# Mutations in a minibinder against a Fusarium WD repeat protein

Target, a WD repeat containing protein from Fusarium (possibly a single domain): MDIAGVLDVEELEKDGIELIVTTETQKTGWKINKSPATVDDLSILRLQLTKPPVNRIDLRTPLETTVTAKNSRGVRIQDALDAIYKAYKNTPDEDLEEPYLAGFEWDSQESWTELVVHLRTTPASN

Starting design, a 63-residue minibinder: QLSIDEFFRRRFELLQDPEYRRLVDAAADEAVARGALPPPGSPAGREARREFRRRFALEYLEQ

Computed backbone of the complex, before any changes:
Amino acid sequence: MDIAGVLDVEELEKDGIELIVTTETQKTGWKINKSPATVDDLSILRLQLTKPPVNRIDLRTPLETTVTAKNSRGVRIQDALDAIYKAYKNTPDEDLEEPYLAGFEWDSQESWTELVVHLRTTPASN
Amino acid sequence: QLSIDEFFRRRFELLQDPEYRRLVDAAADEAVARGALPPPGSPAGREARREFRRRFALEYLEQ
């Protein structure tokens, strides 16, 4: 483990390190085909996506798209949303049955290097 | 009563618990073993597992 606390995602399985996803990802109010600048609270974008932070993570959507977020100082929520937005920015609303980000799940039984993206039909209200 | 916001909030609290993750995935694996759930390996199989896990969470939270 690096003293700076940013882990190489490829070493998680070897070291038995489980990720915890930052809970602010559950309340973004964000549609995946819109700029991350449209989140309800811009201040969350600078937060680390996971604890401990990792240098790279794959994000698998239920629409069978996998994108990669990278940041050598730790993947931030902004980096994850930017990666998803890049894949969906040209997808019109009528093609998205569940357009809002609901959150991310880490499940090492599925993959040690990717998060499962959860979507919902309505934005989280808070 | 369990609104959609409360369902998602409570579901993600459950998903942060390693014991819950083991429980739901063990239930899904058992369903695959007995033929009640298709194995994950195709888009359809992965969708079926996502739906199984969503339904499991709903039933768990109604207890």
């Amino acid at each position: 483990m690096d003293i700076a606390g940013v882990l190489d995602v490829e070493e998680l399985e070897k070291d038995g390190i489980e990720l915890i996803v930052t809970t602010e990802t559950q309340k973004t109010g964000w549609k995946i085909n819109k700029s991350p600048a449209t989140v309800d609270d811009l201040s969350i974008l600078r937060l680390q996506l996971t604890k401990p932070p990792v240098n790279r993570i794959d994000l698998r959507t239920p629409l069978e798209t996998t994108v990669t977020a990278k940041n050598s100082r730790g993947v931030r929520i902004q980096d994850a949303l930017d990666a998803i937005y890049k894949a969906y920015k040209n997808t019109p609303d009528e093609d998205l049955e569940e357009p809002y980000l609901a959150g991310f799940e880490w499940d090492s039984q599925e993959s040690w290097t990717e998060l499962v993206v959860h979507l919902r039909t309505t934005p989280a209200s808070n | 009563q369990l609104s959609i916001d409360e369902f998602f909030r409570r579901r993600f609290e459950l998903l942060q618990d390693p014991e819950y993750r083991r429980l739901v995935d063990a239930a899904a694996d058992e369903a695959v073993a007995r033929g009640a759930l298709p194995p994950p390996g195709s888009p359809a199989g992965r969708e079926a597992r996502r739906e199984f896990r969503r339904r499991f969470a709903l039933e768990y939270l109604e207890q």

The site comprised a target strand surface around Ala102, Gly103 and His118, bordered by charged residues including Glu64, Glu105 and Arg120. Binder helix 1 lay against the strands, while arginines on helices 2 and 3 paired with target glutamates. All structures and binding effects described here were predicted, and none is an experimental finding. Each trial mutated the incumbent, the best binder up to that point.

## Trial 1: D5K + P40D + E51L

Binder Asp5, on helix 1, formed a salt bridge with target Arg120 and hydrogen bonds with target Ser125. Binder Pro40 (loop) and Glu51 (helix 3) had no stable contacts. The variant was predicted to bind far less tightly than the incumbent and could not be placed reliably. Lysine may have been repelled by the arginine, although the other mutations could also have contributed.

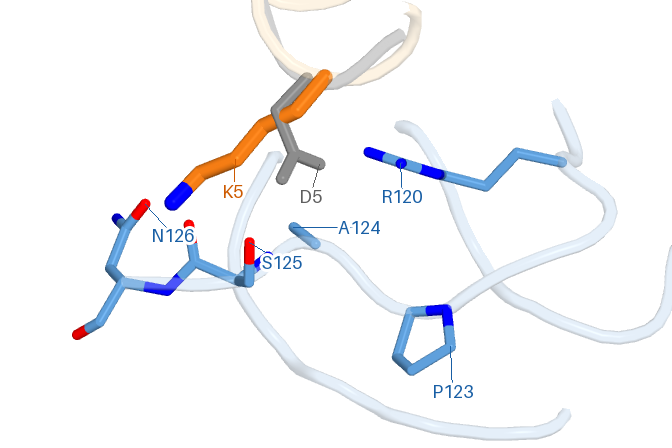
D5K superposed on the incumbent's pose near target Arg120 and Ser125, with the old side chain gray, the new one orange and target residues blue. Here and below, any dashes link polar atoms that lie close in one sampled model; the text goes by what most predictions agree on, which may be fewer bonds.

## Trial 2: F12Y + Q16R + D25E

Binder Phe12, on helix 1, rested against target Gln26, Ala102, Gly103, Phe104 and His118. Binder Gln16 grazed target Ile20 and Val21, and binder Asp25 (helix 2) lay near the like-charged target Asp107. With these mutations, the modelled complex seemed much more loosely bound, and its geometry was uncertain. Added bulk along helix 1 may have fitted poorly, while glutamate retained the negative charge at position 25.

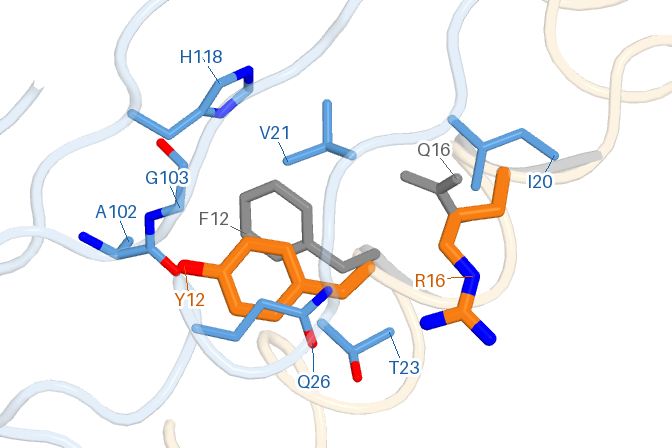
F12Y and Q16R superposed on the incumbent's pose near target Val21, Gln26 and His118.

## Trial 3: R11Y + R46Q

Binder Arg11 (helix 1) only brushed target His118, whereas binder Arg46 (helix 3) paired with target Glu64. Checked in silico, the variant looked like a downgrade. The binder shifted: its Tyr11 hydrogen-bonded to target Glu105, and its Gln46 merely skimmed target Arg60 and Glu110. Binder Arg54 also lost its salt bridge to target Glu98, suggesting that helix 3 was less well anchored.

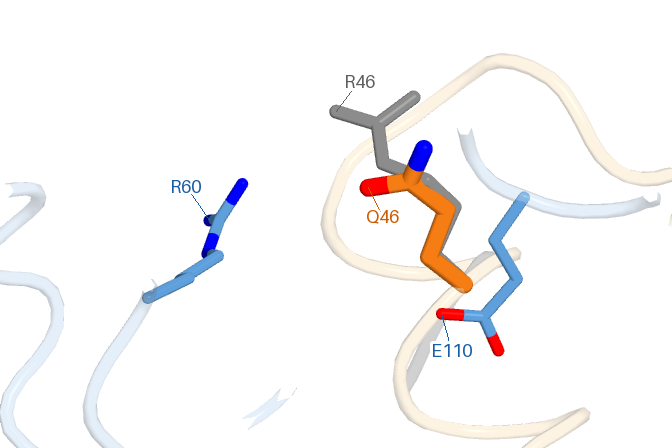
R46Q near target Arg60 and Glu110, with the incumbent superposed on the new pose.

## Trial 4: R21T + R54Y

Binder Arg21 (helix 2) and Arg54 (helix 3) formed salt bridges with target Glu18 and Glu98, respectively. According to the structural model, the mutations greatly decreased binding, leaving no dependable pose. Neither neutral replacement could form an ion pair, which plausibly weakened the attraction to this acidic surface.

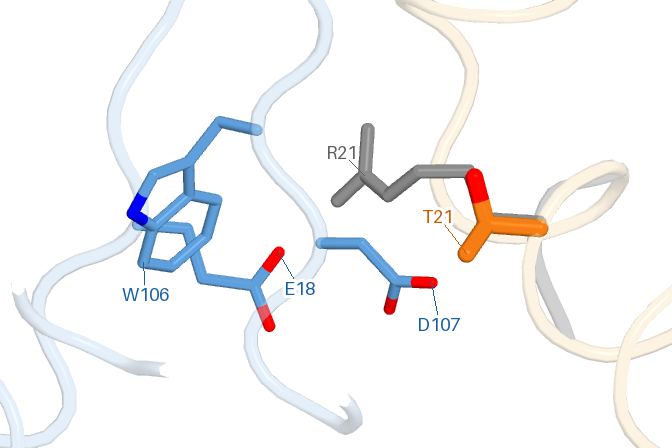
R21T superposed on the incumbent's pose near target Glu18, Trp106 and Asp107.

## Trial 5: I4Y + R21M + P43H

Binder Ile4 (helix 1) lightly touched target Arg120 and Thr122, and binder Pro43 (loop) grazed target Glu64. Binder Arg21 paired with target Glu18. Relative to the incumbent, the mutations were predicted to disfavor complex formation strongly, and no convincing arrangement emerged. Methionine offered a long side chain without the charge, but that loss could not be separated from the two new rings.

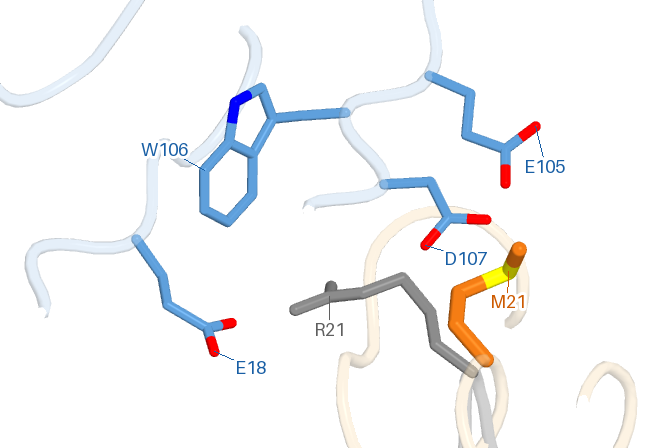
R21M superposed on the incumbent's pose near target Glu18, Glu105 and Asp107.

## Trial 6: I4Y + F12Y + R21L

These mutations replaced the binder's peripheral Ile4, its Phe12 over target Gly103, and its Arg21 opposite target Glu18. A binder acquiring them was expected to form a far less stable complex. Its placement was unresolved. Leucine could not keep the salt bridge, and either tyrosine may have crowded helix 1.

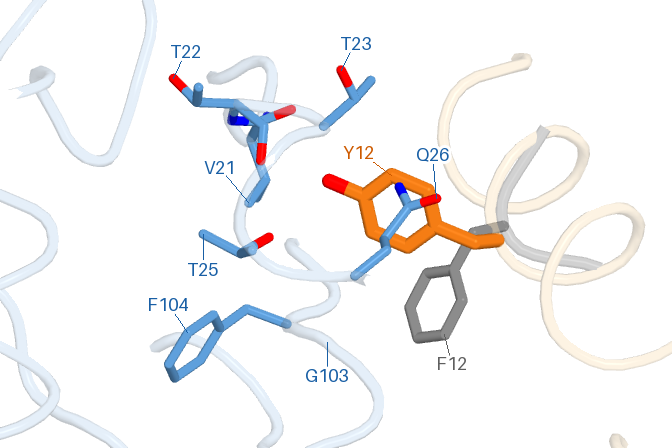
F12Y superposed on the incumbent's pose near target Thr23, Gln26 and Gly103.

## Trial 7: R11E + F12I + R46Y

Binder Arg11 lay at the edge of target His118, binder Phe12 covered the target strands, and binder Arg46 bridged to target Glu64. The variant was predicted to bind much less tightly than the incumbent, with no trustworthy pose. Branched isoleucine probably covered the surface less well than a flat ring, and removing both arginines likely reduced charge complementarity.

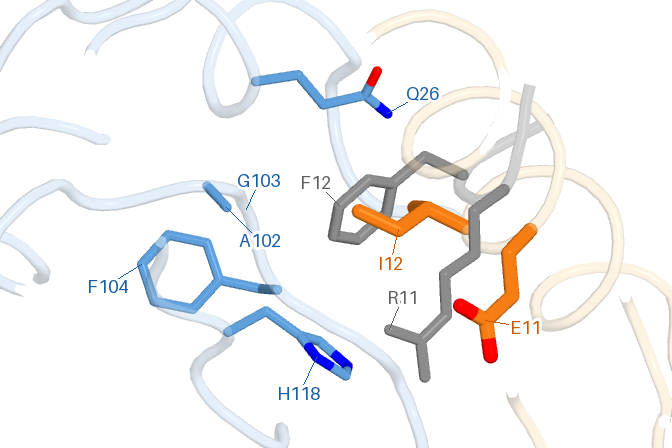
F12I and R11E near target Ala102, Gly103 and His118.

## Trial 8: D5Q + F8I + F12T

All these positions lay on helix 1. Binder Asp5 engaged target Arg120 and Ser125, binder Phe8 lay against target Ala102 and Arg120, and binder Phe12 covered the adjoining surface. With the mutations, the computed complex seemed far looser and had no well-defined geometry. Losing the charge and both rings together presumably removed much of this helix's hold.

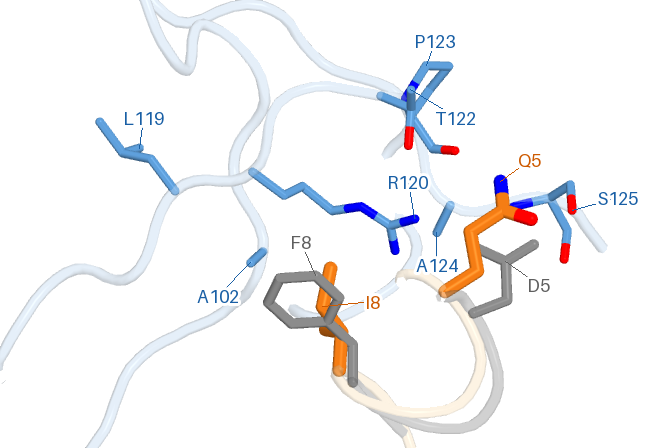
D5Q and F8I superposed on the incumbent's pose near target Ala102, Arg120 and Ser125.

## Trial 9: F12M + P43Y + R49L

Binder Phe12 sat between target Gln26 and His118, binder Pro43 was marginal to target Glu64, and binder Arg49 (helix 3) had no persistent partner. Evaluated in silico, the variant looked like a major downgrade and could not be positioned with confidence. Flexible methionine may have substituted poorly for a rigid ring, though the other mutations remained possible causes.

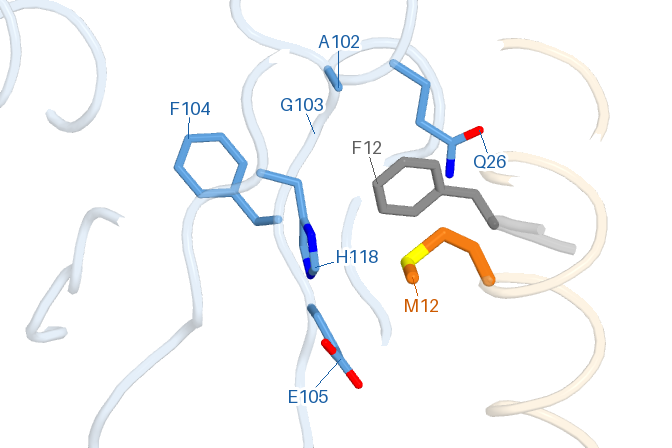
F12M near target Gln26, Gly103 and His118.

## Trial 10: P18M + G45S + R50E

Binder Pro18 (helix 2) grazed target Glu18, and binder Gly45 (helix 3) had no regular contact. Binder Arg50 packed against target Pro62, hydrogen-bonded to its backbone and paired with target Glu64. According to the model, the mutations increased binding, and the variant became the incumbent.

Binder Met18 packed against target Glu18, while binder Ser45 brushed target Glu110. Binder Gln16 and Arg21 gained hydrogen bonds to the backbone of target Val21 and Leu19, and binder Asp25 gained one with target Gln109. These gains apparently outweighed the costs, which included placing binder Glu50 near the like-charged target Glu105 and losing the salt bridge from binder Arg54 to target Glu98.

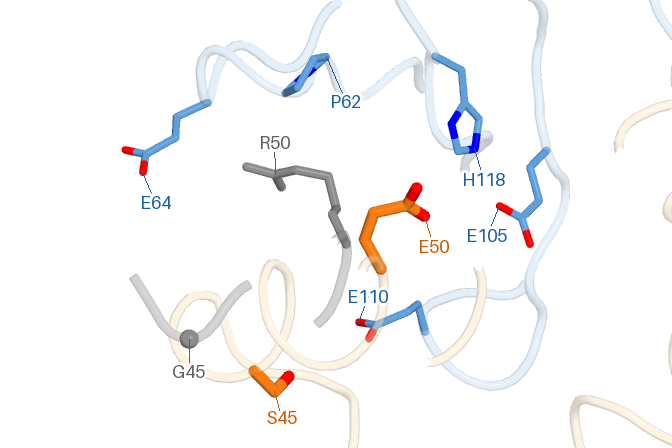
R50E and G45S near target Pro62, Glu64, Glu105 and Glu110.

## Trial 11: L23Q + V24L

Binder Leu23 and Val24, on helix 2, made no lasting contact with the target. Relative to the incumbent, the mutations were predicted to favor complex formation, and both were carried forward. Neither new residue engaged the target, and binder Arg49 lost contacts with target Asp107 and Glu110, so the interface did not explain the gain. Leucine's greater helix propensity than valine's may have helped the fold.

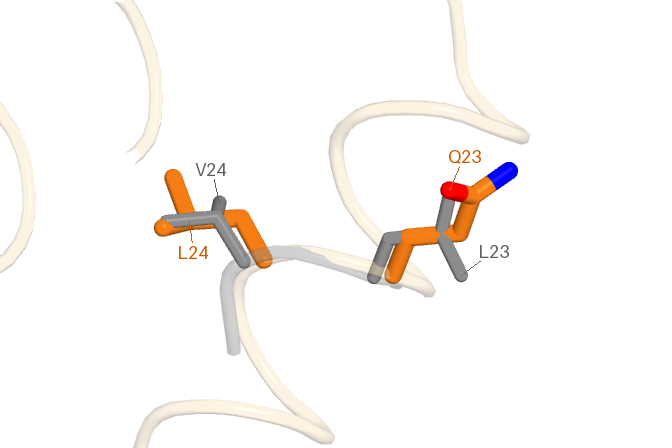
L23Q and V24L, with no target residue close enough to be drawn.

## Trial 12: D25N + A28L + A44G

On helix 2, binder Asp25 packed against target Gln109 but lay near the negative target Asp107, and binder Ala28 skimmed target Gln109. Binder Ala44 (loop) had no stable contact. With these mutations acquired, the complex was expected to be more stable, and the variant became the incumbent.

Binder Asn25 packed against target Gln109 and made a backbone hydrogen bond with it, probably also relieving charge repulsion. Binder Leu28 touched the target only lightly, and Gly44 made no steady contact. Target Glu110 gained a hydrogen bond from binder Ser45 and a salt bridge from binder Arg46. No mutation could be credited alone.

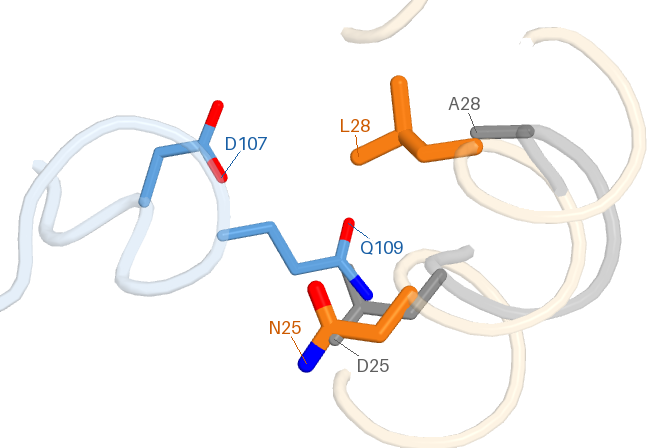
D25N and A28L near target Asp107 and Gln109.

## Trial 13: D5T + F12H + Q16N

Binder Asp5 held target Arg120 and Ser125, binder Phe12 covered target Ala102 and Gly103, and binder Gln16 contacted target Thr23 and the Val21 backbone. The variant was predicted to bind far less tightly than the incumbent. Binder Thr5 only hydrogen-bonded to target Arg120. Binder His12 kept the packing and added hydrogen bonds with target Gln26 and His118, while binder Asn16 kept the backbone bond and packed against target Ile20. The new polar contacts apparently did not compensate for a lost ion pair and a less hydrophobic ring.

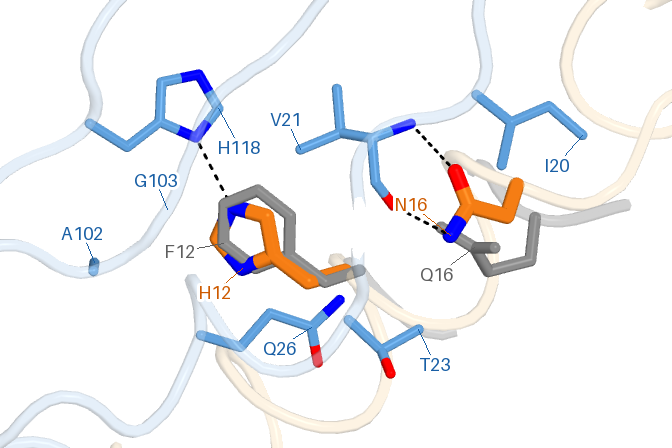
F12H and Q16N near target Val21, Gln26 and His118.

## Trial 14: D5E + F12Y

Binder Asp5 paired with target Arg120 and bonded to both the backbone and side chain of target Ser125, while binder Phe12 packed beside target His118. With these conservative mutations, the modelled complex seemed more loosely bound. Binder Glu5 kept the salt bridge and backbone bond but lost the bond to the serine side chain. Binder Tyr12 retained the packing and hydrogen-bonded to target His118, as did binder Glu50. The longer acid or the cost of burying a hydroxyl may have been responsible.

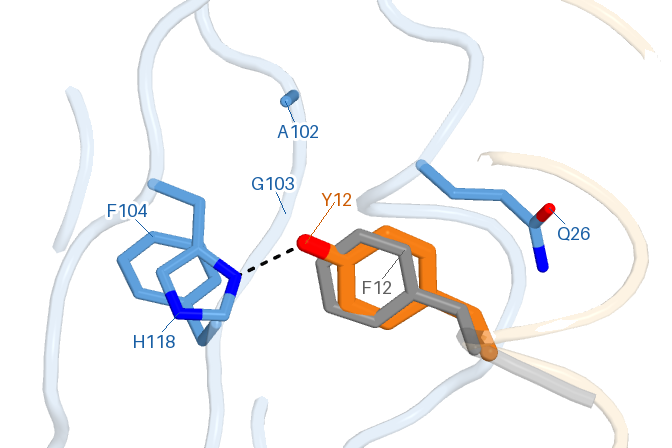
F12Y near target Gln26, Gly103 and His118.

## Trial 15: R21M + R46K

Binder Arg21 engaged target Glu18 and the Leu19 backbone. Binder Arg46 packed against target Arg60, despite their like charges, and bridged to target Glu110 and Glu114. Checked in silico, the variant looked like a downgrade. It adopted a different pose, with binder Met21 against target Gln26 and binder Lys46 against target Asn126. The arginines may therefore have helped orient the binder, and a lysine at position 46 was not enough to preserve the pose in this pairing.

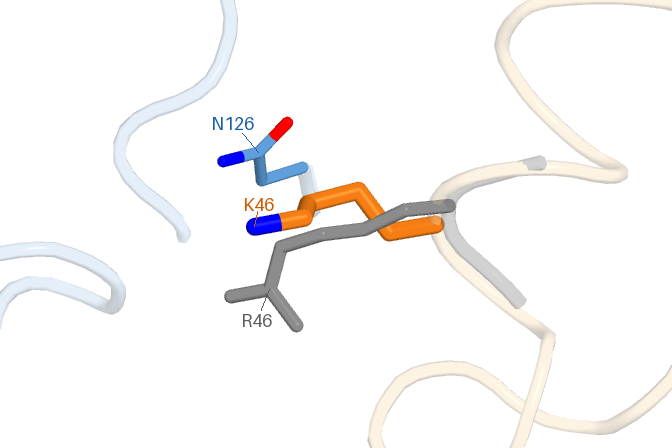
R46K near target Asn126, with the incumbent superposed on the new pose.

## Trial 16: D5H + R9A

Binder Asp5 was tied to target Arg120 and Ser125, whereas binder Arg9, a turn further along helix 1, only grazed that serine. According to the model, the mutations sharply decreased binding. Binder His5 hydrogen-bonded to target Thr122 and packed against target Asn126, and binder Ala9 had no stable contact. Loss of the aspartate's interactions was the likelier cause, given the arginine's marginal contact.

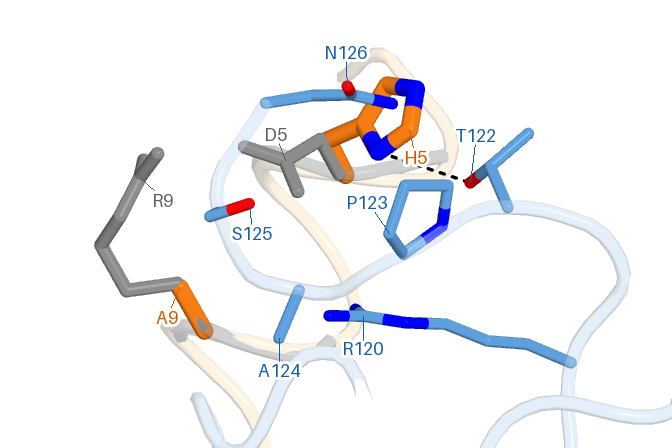
D5H and R9A near target Arg120, Thr122, Ser125 and Asn126.

## Trial 17: F8Y + S45R + R46W

Binder Phe8 lay against target Ala102 and Arg120, binder Ser45 hydrogen-bonded to target Glu110, and binder Arg46 paired with target Glu110 and Glu114. Relative to the incumbent, the mutations were predicted to disfavor complex formation strongly. Binder Tyr8 added a hydrogen bond to the backbone of target Leu119, and binder Arg45 took over the pairing with target Glu110. Binder Trp46 packed against target Arg60 and Val116. These contacts apparently did not replace the original arginine's network or the lost backbone bond between binder Gly41 and target Glu110.

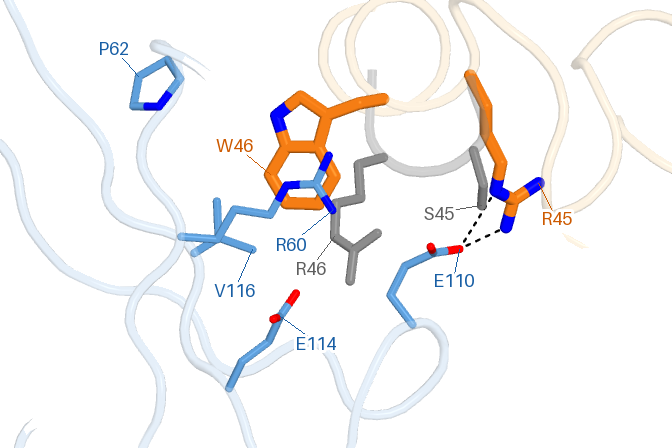
R46W and S45R near target Arg60, Glu110, Glu114 and Val116.

## Trial 18: M18P + S45G

These mutations restored two starting residues, replacing binder Met18, which packed against target Glu18, and binder Ser45, which bonded to target Glu110. A binder acquiring them was expected to form a less stable complex. Neither restored residue held a contact, and the backbone bonds linking binder Asn25 to target Gln109 and binder Gly41 to target Glu110 disappeared. At least one of binder Met18 and Ser45 thus appeared to support the interface.

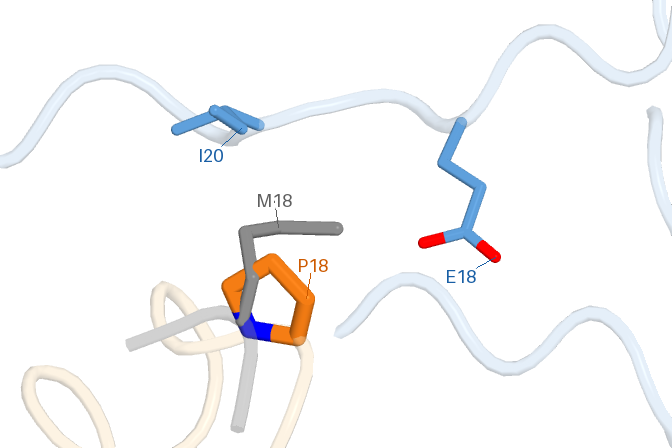
M18P near target Glu18 and Ile20.

## Final design and target preferences

The best design came from trial 12 and carried P18M + L23Q + V24L + D25N + A28L + A44G + G45S + R50E. It was predicted to bind far better than the starting design, with a confidently modelled interface.

Final sequence: QLSIDEFFRRRFELLQDMEYRRQLNAALDEAVARGALPPPGSPGSREAREEFRRRFALEYLEQ

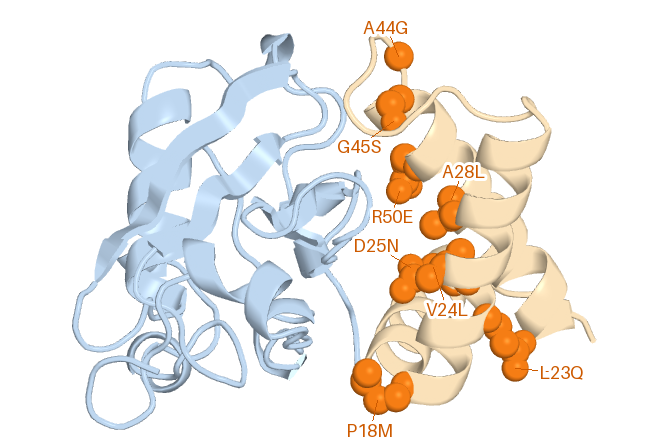
The final complex, with the target pale blue, the binder pale orange and side chains that differ from the start as orange spheres.

Because mutations were always combined, preferences at single positions remained inferences. On binder helix 1, the predictions favored a short acid, Asp5, against target Arg120 and Ser125, and nonpolar aromatic rings, Phe8 and Phe12, over the strands around target Ala102. Every variant altering these positions fared worse, even when it added hydrogen bonds.

On helix 2, they favored binder Met18 and Arg21 beside target Glu18, and neutral binder Asn25 near target Asp107 and Gln109. On helix 3, they favored a small hydrogen-bonding residue, Ser45, with Arg46 facing target Glu110 and Glu114. Binder Arg49 and Arg53 further matched the acidic stretch from target Glu105 to Glu110, although the retained binder Glu50 showed that not every nearby position needed a positive charge.

The predictions argued against removing the negative charge at binder position 5, substituting polar or aliphatic side chains for the two phenylalanines, and replacing the arginines at binder positions 21 and 46.